# Editing a helical minibinder against a DUF4878 protein

The target was a DUF4878 domain-containing protein from Nocardiaceae, possibly a single domain of it. Its site was largely helical, with hydrophobic side chains bordered by charged ones.

Target sequence: MAKRFVFAGVLSYALLTVGCSGESTPTAAEDPVGTLQSAAEEWATSFYSGDASAAYALFIRECQEKFSEEEFKAFSDVAQATPRTVTDVTAEVDSGKGTVGISFTEETDFDTNMPWVLVDGDWKTSDCAMRE

The starting minibinder, of 83 residues: SELAKEIEALIKRLFKLVNDIVDALKEGDLEEAERLFEEYEETFEELKEKYEGFDEPSSTMRIKYAFLAKALEVMKKQIEARQ

Predicted complex (target, then binder):
Amino acid sequence: MAKRFVFAGVLSYALLTVGCSGESTPTAAEDPVGTLQSAAEEWATSFYSGDASAAYALFIRECQEKFSEEEFKAFSDVAQATPRTVTDVTAEVDSGKGTVGISFTEETDFDTNMPWVLVDGDWKTSDCAMRE
Amino acid sequence: SELAKEIEALIKRLFKLVNDIVDALKEGDLEEAERLFEEYEETFEELKEKYEGFDEPSSTMRIKYAFLAKALEVMKKQIEARQ
């Protein structure tokens, strides 16, 4: 008789029982080249698909202070009208700084020296178009 | 300054033209896209002339100018590729 139904008393601390379910996403410290390649691919894919918000989030704050997301959306919309498919991302890393080259199937003219910096564990691009 | 205001107005107008050209391209209206792009080219040349004469542009102005110059190149290639 009388099974104790103490499950109703289980606290939100049930997360403690799953603390070992680690999602194995490498950090920039563990794989600086690979994480930079992934960030740059995300930027390019977002930019050329018209996902300006996703691409804008990958700029350093200094860039974001110089142009608004709305202004950047205009340029992303132009890029969407000329769709490009990323085929390769090359990356070189030196002490929390990176240089990226992005290749596309639809265009052979691409930026091979896109600067990136590591900010609080996340790769951000510092290419505010000031490099021109 | 009066020149700075003129430059900012041209920049604002060019960002609007980008949107209008993109809309025309998305609708497949190449004739309208070409017409708007000619207006973009003319407006950008006016901006370039004033910008080159402008002493010590802010980093914000330089960045926006660079975006609009890049957009000119991209849109030109797209319109030419569709002719």
């Amino acid at each position: 008789m009388a099974k104790r139904f103490v499950f109703a008393g289980v606290l939100s601390y049930a997360l403690l029982t799953v603390g070992c379910s680690g999602e194995s996403t490498p950090t920039a410290a563990e794989d600086p080249v690979g994480t930079l390649q992934s960030a740059a691919e995300e930027w390019a894919t977002s930019f050329y698909s018209g996902d300006a918000s996703a691409a804008y989030a990958l700029f350093i704050r200094e860039c974001q202070e110089k142009f608004s997301e709305e202004e950047f959306k205009a340029f992303s919309d132009v890029a969407q009208a000329t769709p490009r498919t990323v085929t390769d991302v090359t990356a070189e890393v030196d002490s929390g700084k990176g240089t990226v080259g992005i290749s596309f199937t639809e265009e052979t003219d691409f930026d091979t020296n896109m600067p990136w910096v590591l900010v609080d564990g996340d790769w951000k691009t510092s290419d505010c178009a000031m490099r021109e | 300054s009066e020149l700075a205001k003129e430059i900012e107005a041209l920049i604002k107008r060019l960002f609007k033209l980008v949107n209008d050209i993109v809309d025309a391209l998305k609708e497949g209206d190449l004739e309208e896209a070409e017409r708007l792009f000619e207006e973009y080219e003319e407006t950008f040349e006016e901006l370039k002339e004033k910008y080159e004469g402008f002493d010590e542009p802010s980093s914000t102005m330089r960045i926006k100018y660079a975006f609009l110059a890049k957009a000119l190149e991209v849109m030109k290639k797209q319109i030419e590729a569709r002719q």

From binder helix 1, F15, V18 and V22 lay along target E71, A74, D77 and V78. From helix 3, binder F67 nestled against target F67, F72 and F75, while binder K64 formed a salt bridge with target E71. All structures and binding outcomes here came from prediction, not measurement. Each mutant was made from, and compared with, the best design so far, called the working design.

## V to Y at position 22, F to L at position 67

Predicted affinity was lower for this double mutant. Binder V22 had touched target D77 and V78, and binder F67 the aromatic cluster, but the mutant could not be placed reliably. Either the bulkier tyrosine or the leucine could have spoiled the fit.

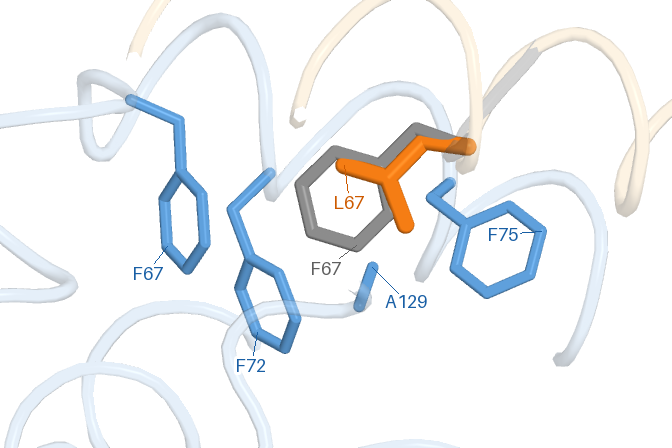
F to L at position 67, overlaid on the earlier pose, with the old side chain gray, the new one orange and target F67, F72, F75 and A129 blue. Only one of the repeated predictions is pictured each time, with dashes for its possible hydrogen bonds; only those that persist from model to model count as bonds in the text.

## S to E at position 59

Glutamate at this helix 3 position was predicted to be beneficial. Serine had simply rested against target K66; the longer, negatively charged side chain kept that contact and added a salt bridge, a plausible source of the gain. The edit entered the working design.

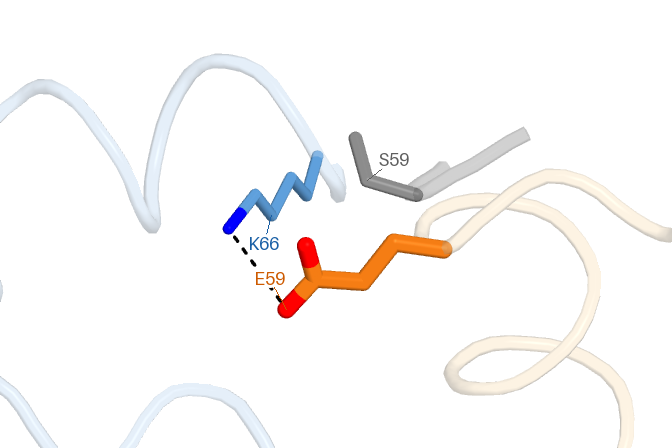
S to E at position 59, beside target K66.

## V to M at position 18, E to W at position 59

These two enlargements were expected to reduce affinity greatly. Binder V18 had sat against target A74 and binder E59 had paired with target K66, whereas the mutant had no dependable binding geometry. Crowding at either position, or the lost charge pair, may have contributed.

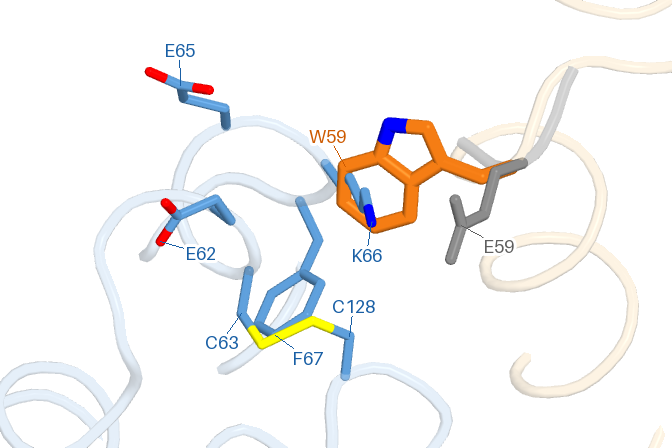
E to W at position 59, overlaid on the earlier pose near target E62, K66 and F67.

## E to R at position 42, A to G at position 66

This pair, in helices 2 and 3 respectively, was computed to be favorable, and both edits were kept. Neither position touched the target consistently before or after, so the contacts did not explain the gain.

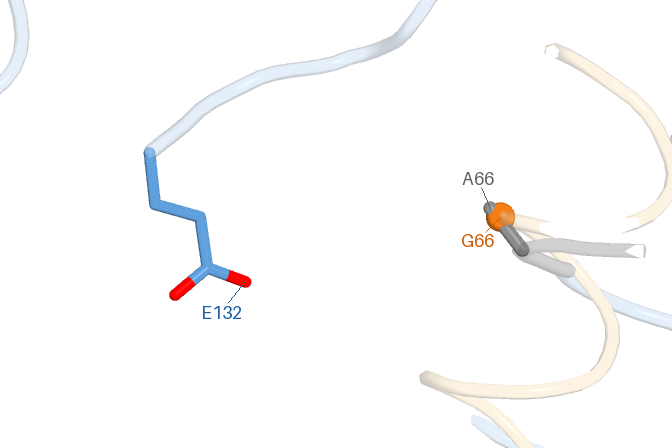
A to G at position 66, with target E132.

## F to V at position 15, E to D at position 59

Shortening both side chains was predicted to be deleterious. Valine still met target E71, as phenylalanine had, but aspartate only grazed target K66. One methylene shorter than glutamate, it may have lacked the reach for the salt bridge, although the missing ring at position 15 could equally have mattered.

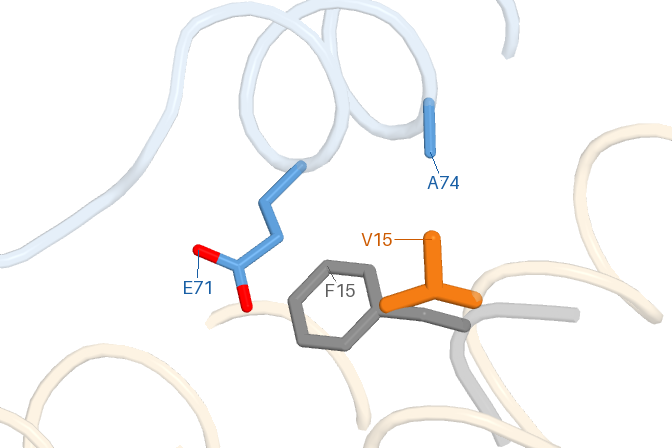
F to V at position 15, near target E71 and A74.

## F to L at position 15, K to I at position 70

Predicted affinity was far lower with these aliphatic replacements. Binder L15 reached target A74 and F75 as well as E71, but I70, in helix 3, lost the lysine's contact with target F75. The binder shifted, drawing its E59 and I63 away from target K66. Added packing in one place apparently failed to offset losses elsewhere.

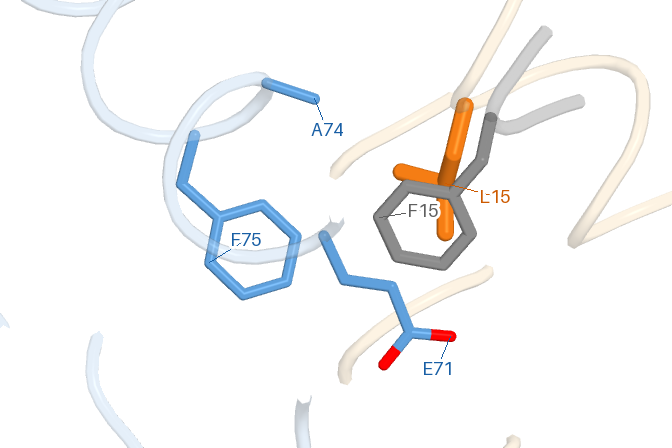
F to L at position 15, with target E71, A74 and F75.

## E to R at position 59

The charge reversal was predicted to be neutral. Arginine gave up the bridge to target K66 and merely brushed target A129. However, the binder repositioned, so that its N19 hydrogen-bonded to the backbone of target E70 and its D23 paired with target K73, perhaps in compensation. The working design retained glutamate.

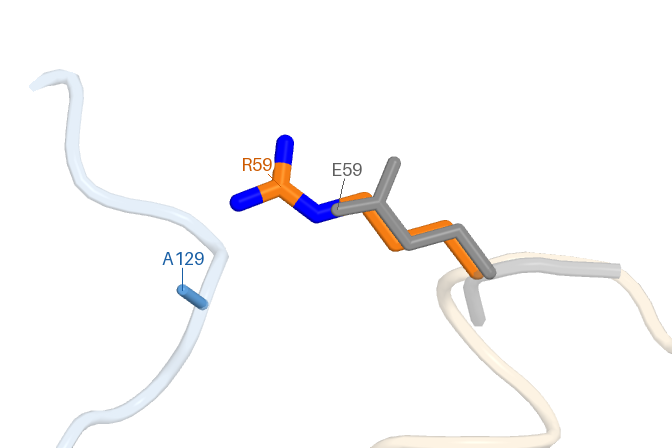
E to R at position 59 near target A129, with the old binder overlaid on the new pose.

## K to Y at position 64

Tyrosine here was computed to be strongly unfavorable. Lysine had both packed against target E71 and complemented its charge; without it, no reliable complex emerged. This single edit suggested that the salt bridge was important, that a rigid ring did not fit, or both.

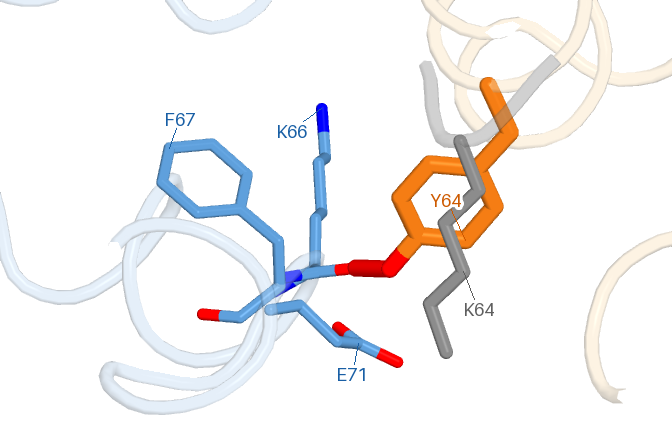
K to Y at position 64, with target K66, F67 and E71.

## E to K at position 49, K to Y at position 70

Predicted affinity was about the same with these edits, and neither was kept. Position 49, in helix 2, made no lasting target contact with either residue. Binder Y70 extended the lysine's packing on target F75 to V78 and A79, so a broader contact brought no evident advantage.

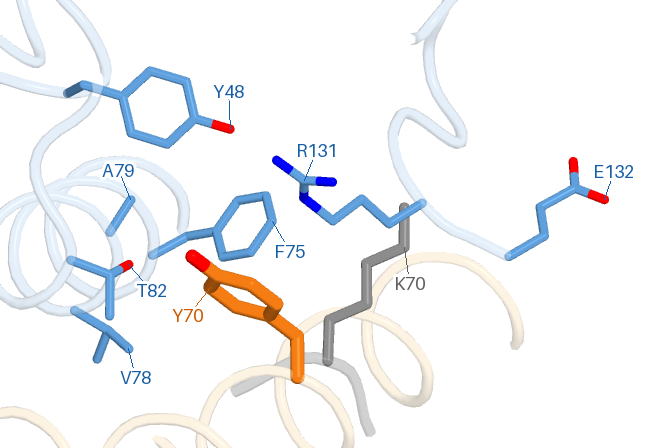
K to Y at position 70, with target residues including F75, V78 and A79.

## V to F at position 22, F to L at position 54

Together these edits were expected to enhance affinity, and both joined the working design. Where binder V22 had touched only target D77, phenylalanine also covered the nonpolar V78 and A81. The binder shifted: its F15 gained target F75 and its N19 bonded to the backbone of target E70, while the bridge to target K66 was lost. The added hydrophobic packing was a likely cause, but loop position 54, though without stable target contacts, was not tested separately.

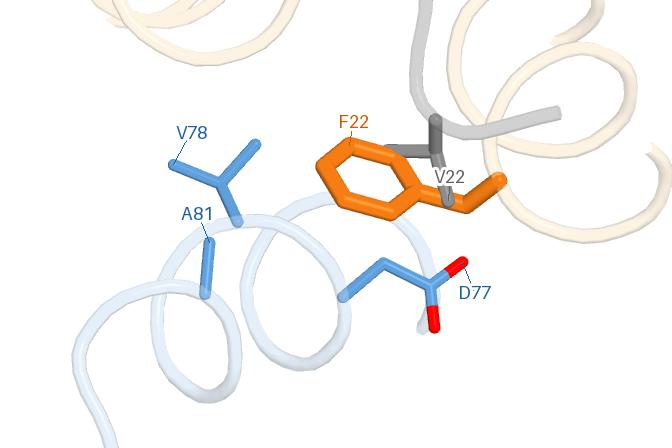
V to F at position 22, with target D77, V78 and A81.

## F to I at position 67

Isoleucine was computed to be neutral and was not adopted. The binder's ring had lain against target A74, F75 and V78; the branched side chain kept F75 and found M130. An aromatic ring therefore seemed dispensable here.

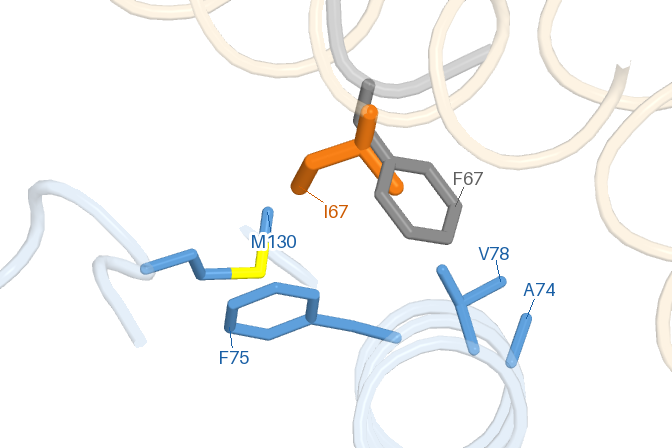
F to I at position 67, among target A74, F75, V78 and M130.

## F to K at position 22, K to Q at position 26

These helix 1 edits were expected to reduce affinity. Binder K22 took over the bridge that K26 had made to target D77, but lay near the like-charged target K73 and lost the ring's contacts with V78 and A81. Binder Q26 made no lasting contact, and the pose shifted. A relocated charge pair apparently could not replace the hydrophobic packing.

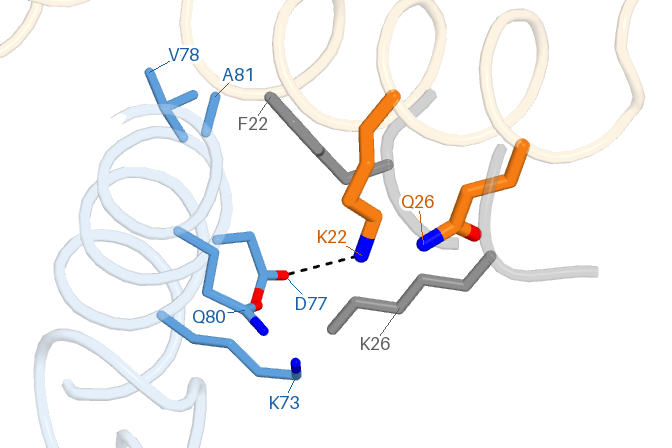
F to K at position 22 and K to Q at position 26, near target K73, D77, V78 and A81.

## F to Y at position 15, F to L at position 67

This mutant was predicted to be highly deleterious. Binder Y15 kept target E71 and F75 but lost A74, binder L67 exchanged target A74 and V78 for M130, and binder N19 lost its hydrogen bonds to the target backbone. The tolerated isoleucine had touched the same residues as leucine, which cast suspicion on the tyrosine hydroxyl, though leucine's different shape remained a possible cause.

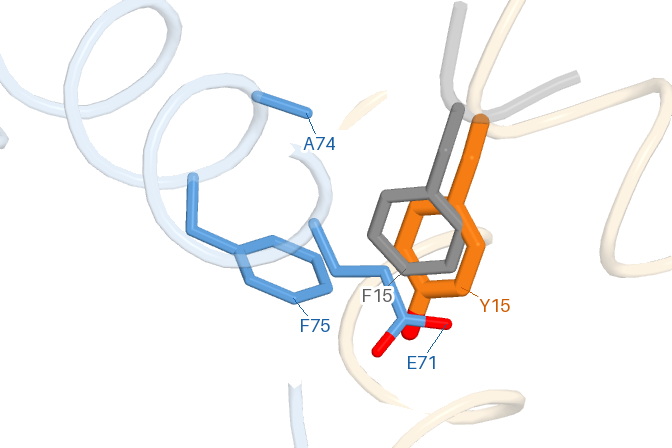
F to Y at position 15, beside target E71, A74 and F75.

## F to P at position 22

With proline, predicted affinity was much lower. Packing against target D77, V78 and A81 vanished, the binder moved, and its N19 released target E70 and K73. Proline lacks a backbone amide hydrogen, so it may also have distorted helix 1.

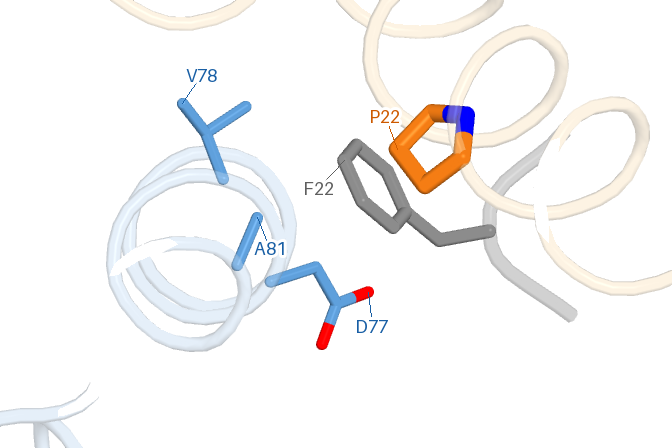
F to P at position 22, with target D77, V78 and A81.

## K to E at position 70

Reversing this charge left predicted affinity essentially unchanged. In the working design, binder K70 now paired with target E132, whereas glutamate found no regular partner. That bridge, at the end of the target chain, probably contributed little. Lysine was retained.

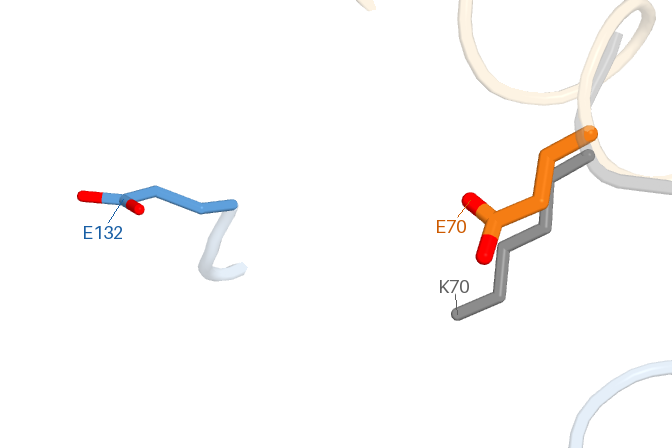
K to E at position 70, with target E132.

## K to T at position 64, F to L at position 67

These helix 3 edits were computed to be very unfavorable. Binder K64 had bonded to the backbone of target K66, leaned on target F67 and paired with target E71, while binder F67 had covered target A74, F75 and V78. The mutant's placement was too uncertain to interpret. Threonine's lack of reach and charge offered one explanation, but the leucine may have shared responsibility.

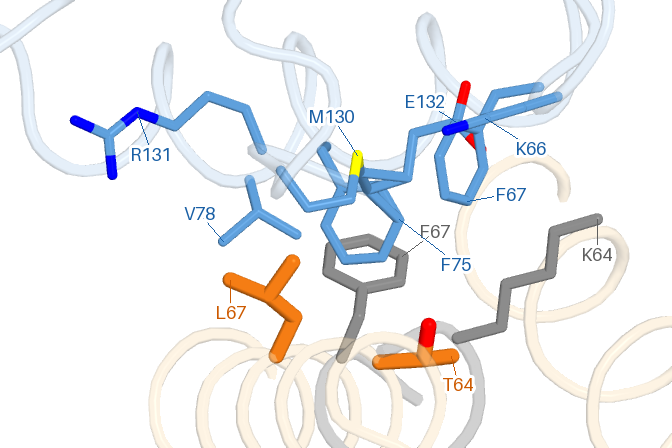
K to T at position 64 and F to L at position 67, near target K66, F67, F75 and V78.

## The resulting design and the target's preferences

The best design overall carried five edits: V to F at position 22, E to R at 42, F to L at 54, S to E at 59 and A to G at 66. Its predicted affinity was far higher than that of the start, and its interface was modelled with confidence.

Final sequence: SELAKEIEALIKRLFKLVNDIFDALKEGDLEEAERLFEEYERTFEELKEKYEGLDEPSETMRIKYGFLAKALEVMKKQIEARQ

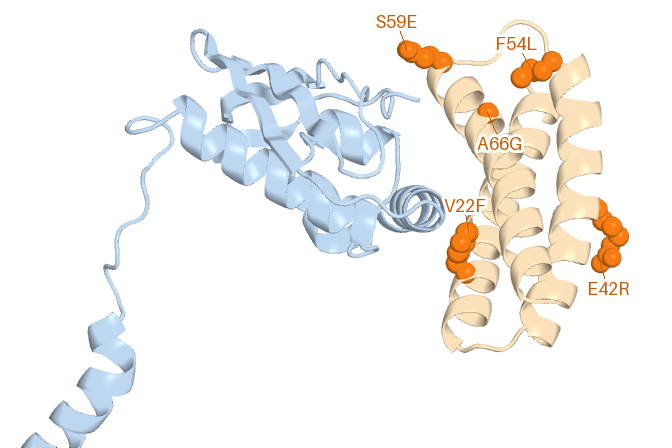
The final complex, with the target pale blue, the binder pale orange and side chains that differ from the start as orange spheres.

The predictions favored hydrophobic cover for target A74, F75, V78 and A81, supplied by phenylalanine at binder positions 15 and 22 and by phenylalanine or isoleucine at 67. They also favored lysine at 64, opposite target E71. Around this core, binder N19 bonded to the target backbone, and binder D23 and K26 paired with target K73 and D77. Binder positions 59 and 70 accepted either charge.

The edits to avoid, by these predictions, were proline at 22 and tyrosine at 64. Replacements of F15, lysine or tyrosine at 22, threonine at 64 and leucine at 67 also deserved caution, although each appeared only in unfavorable double mutants.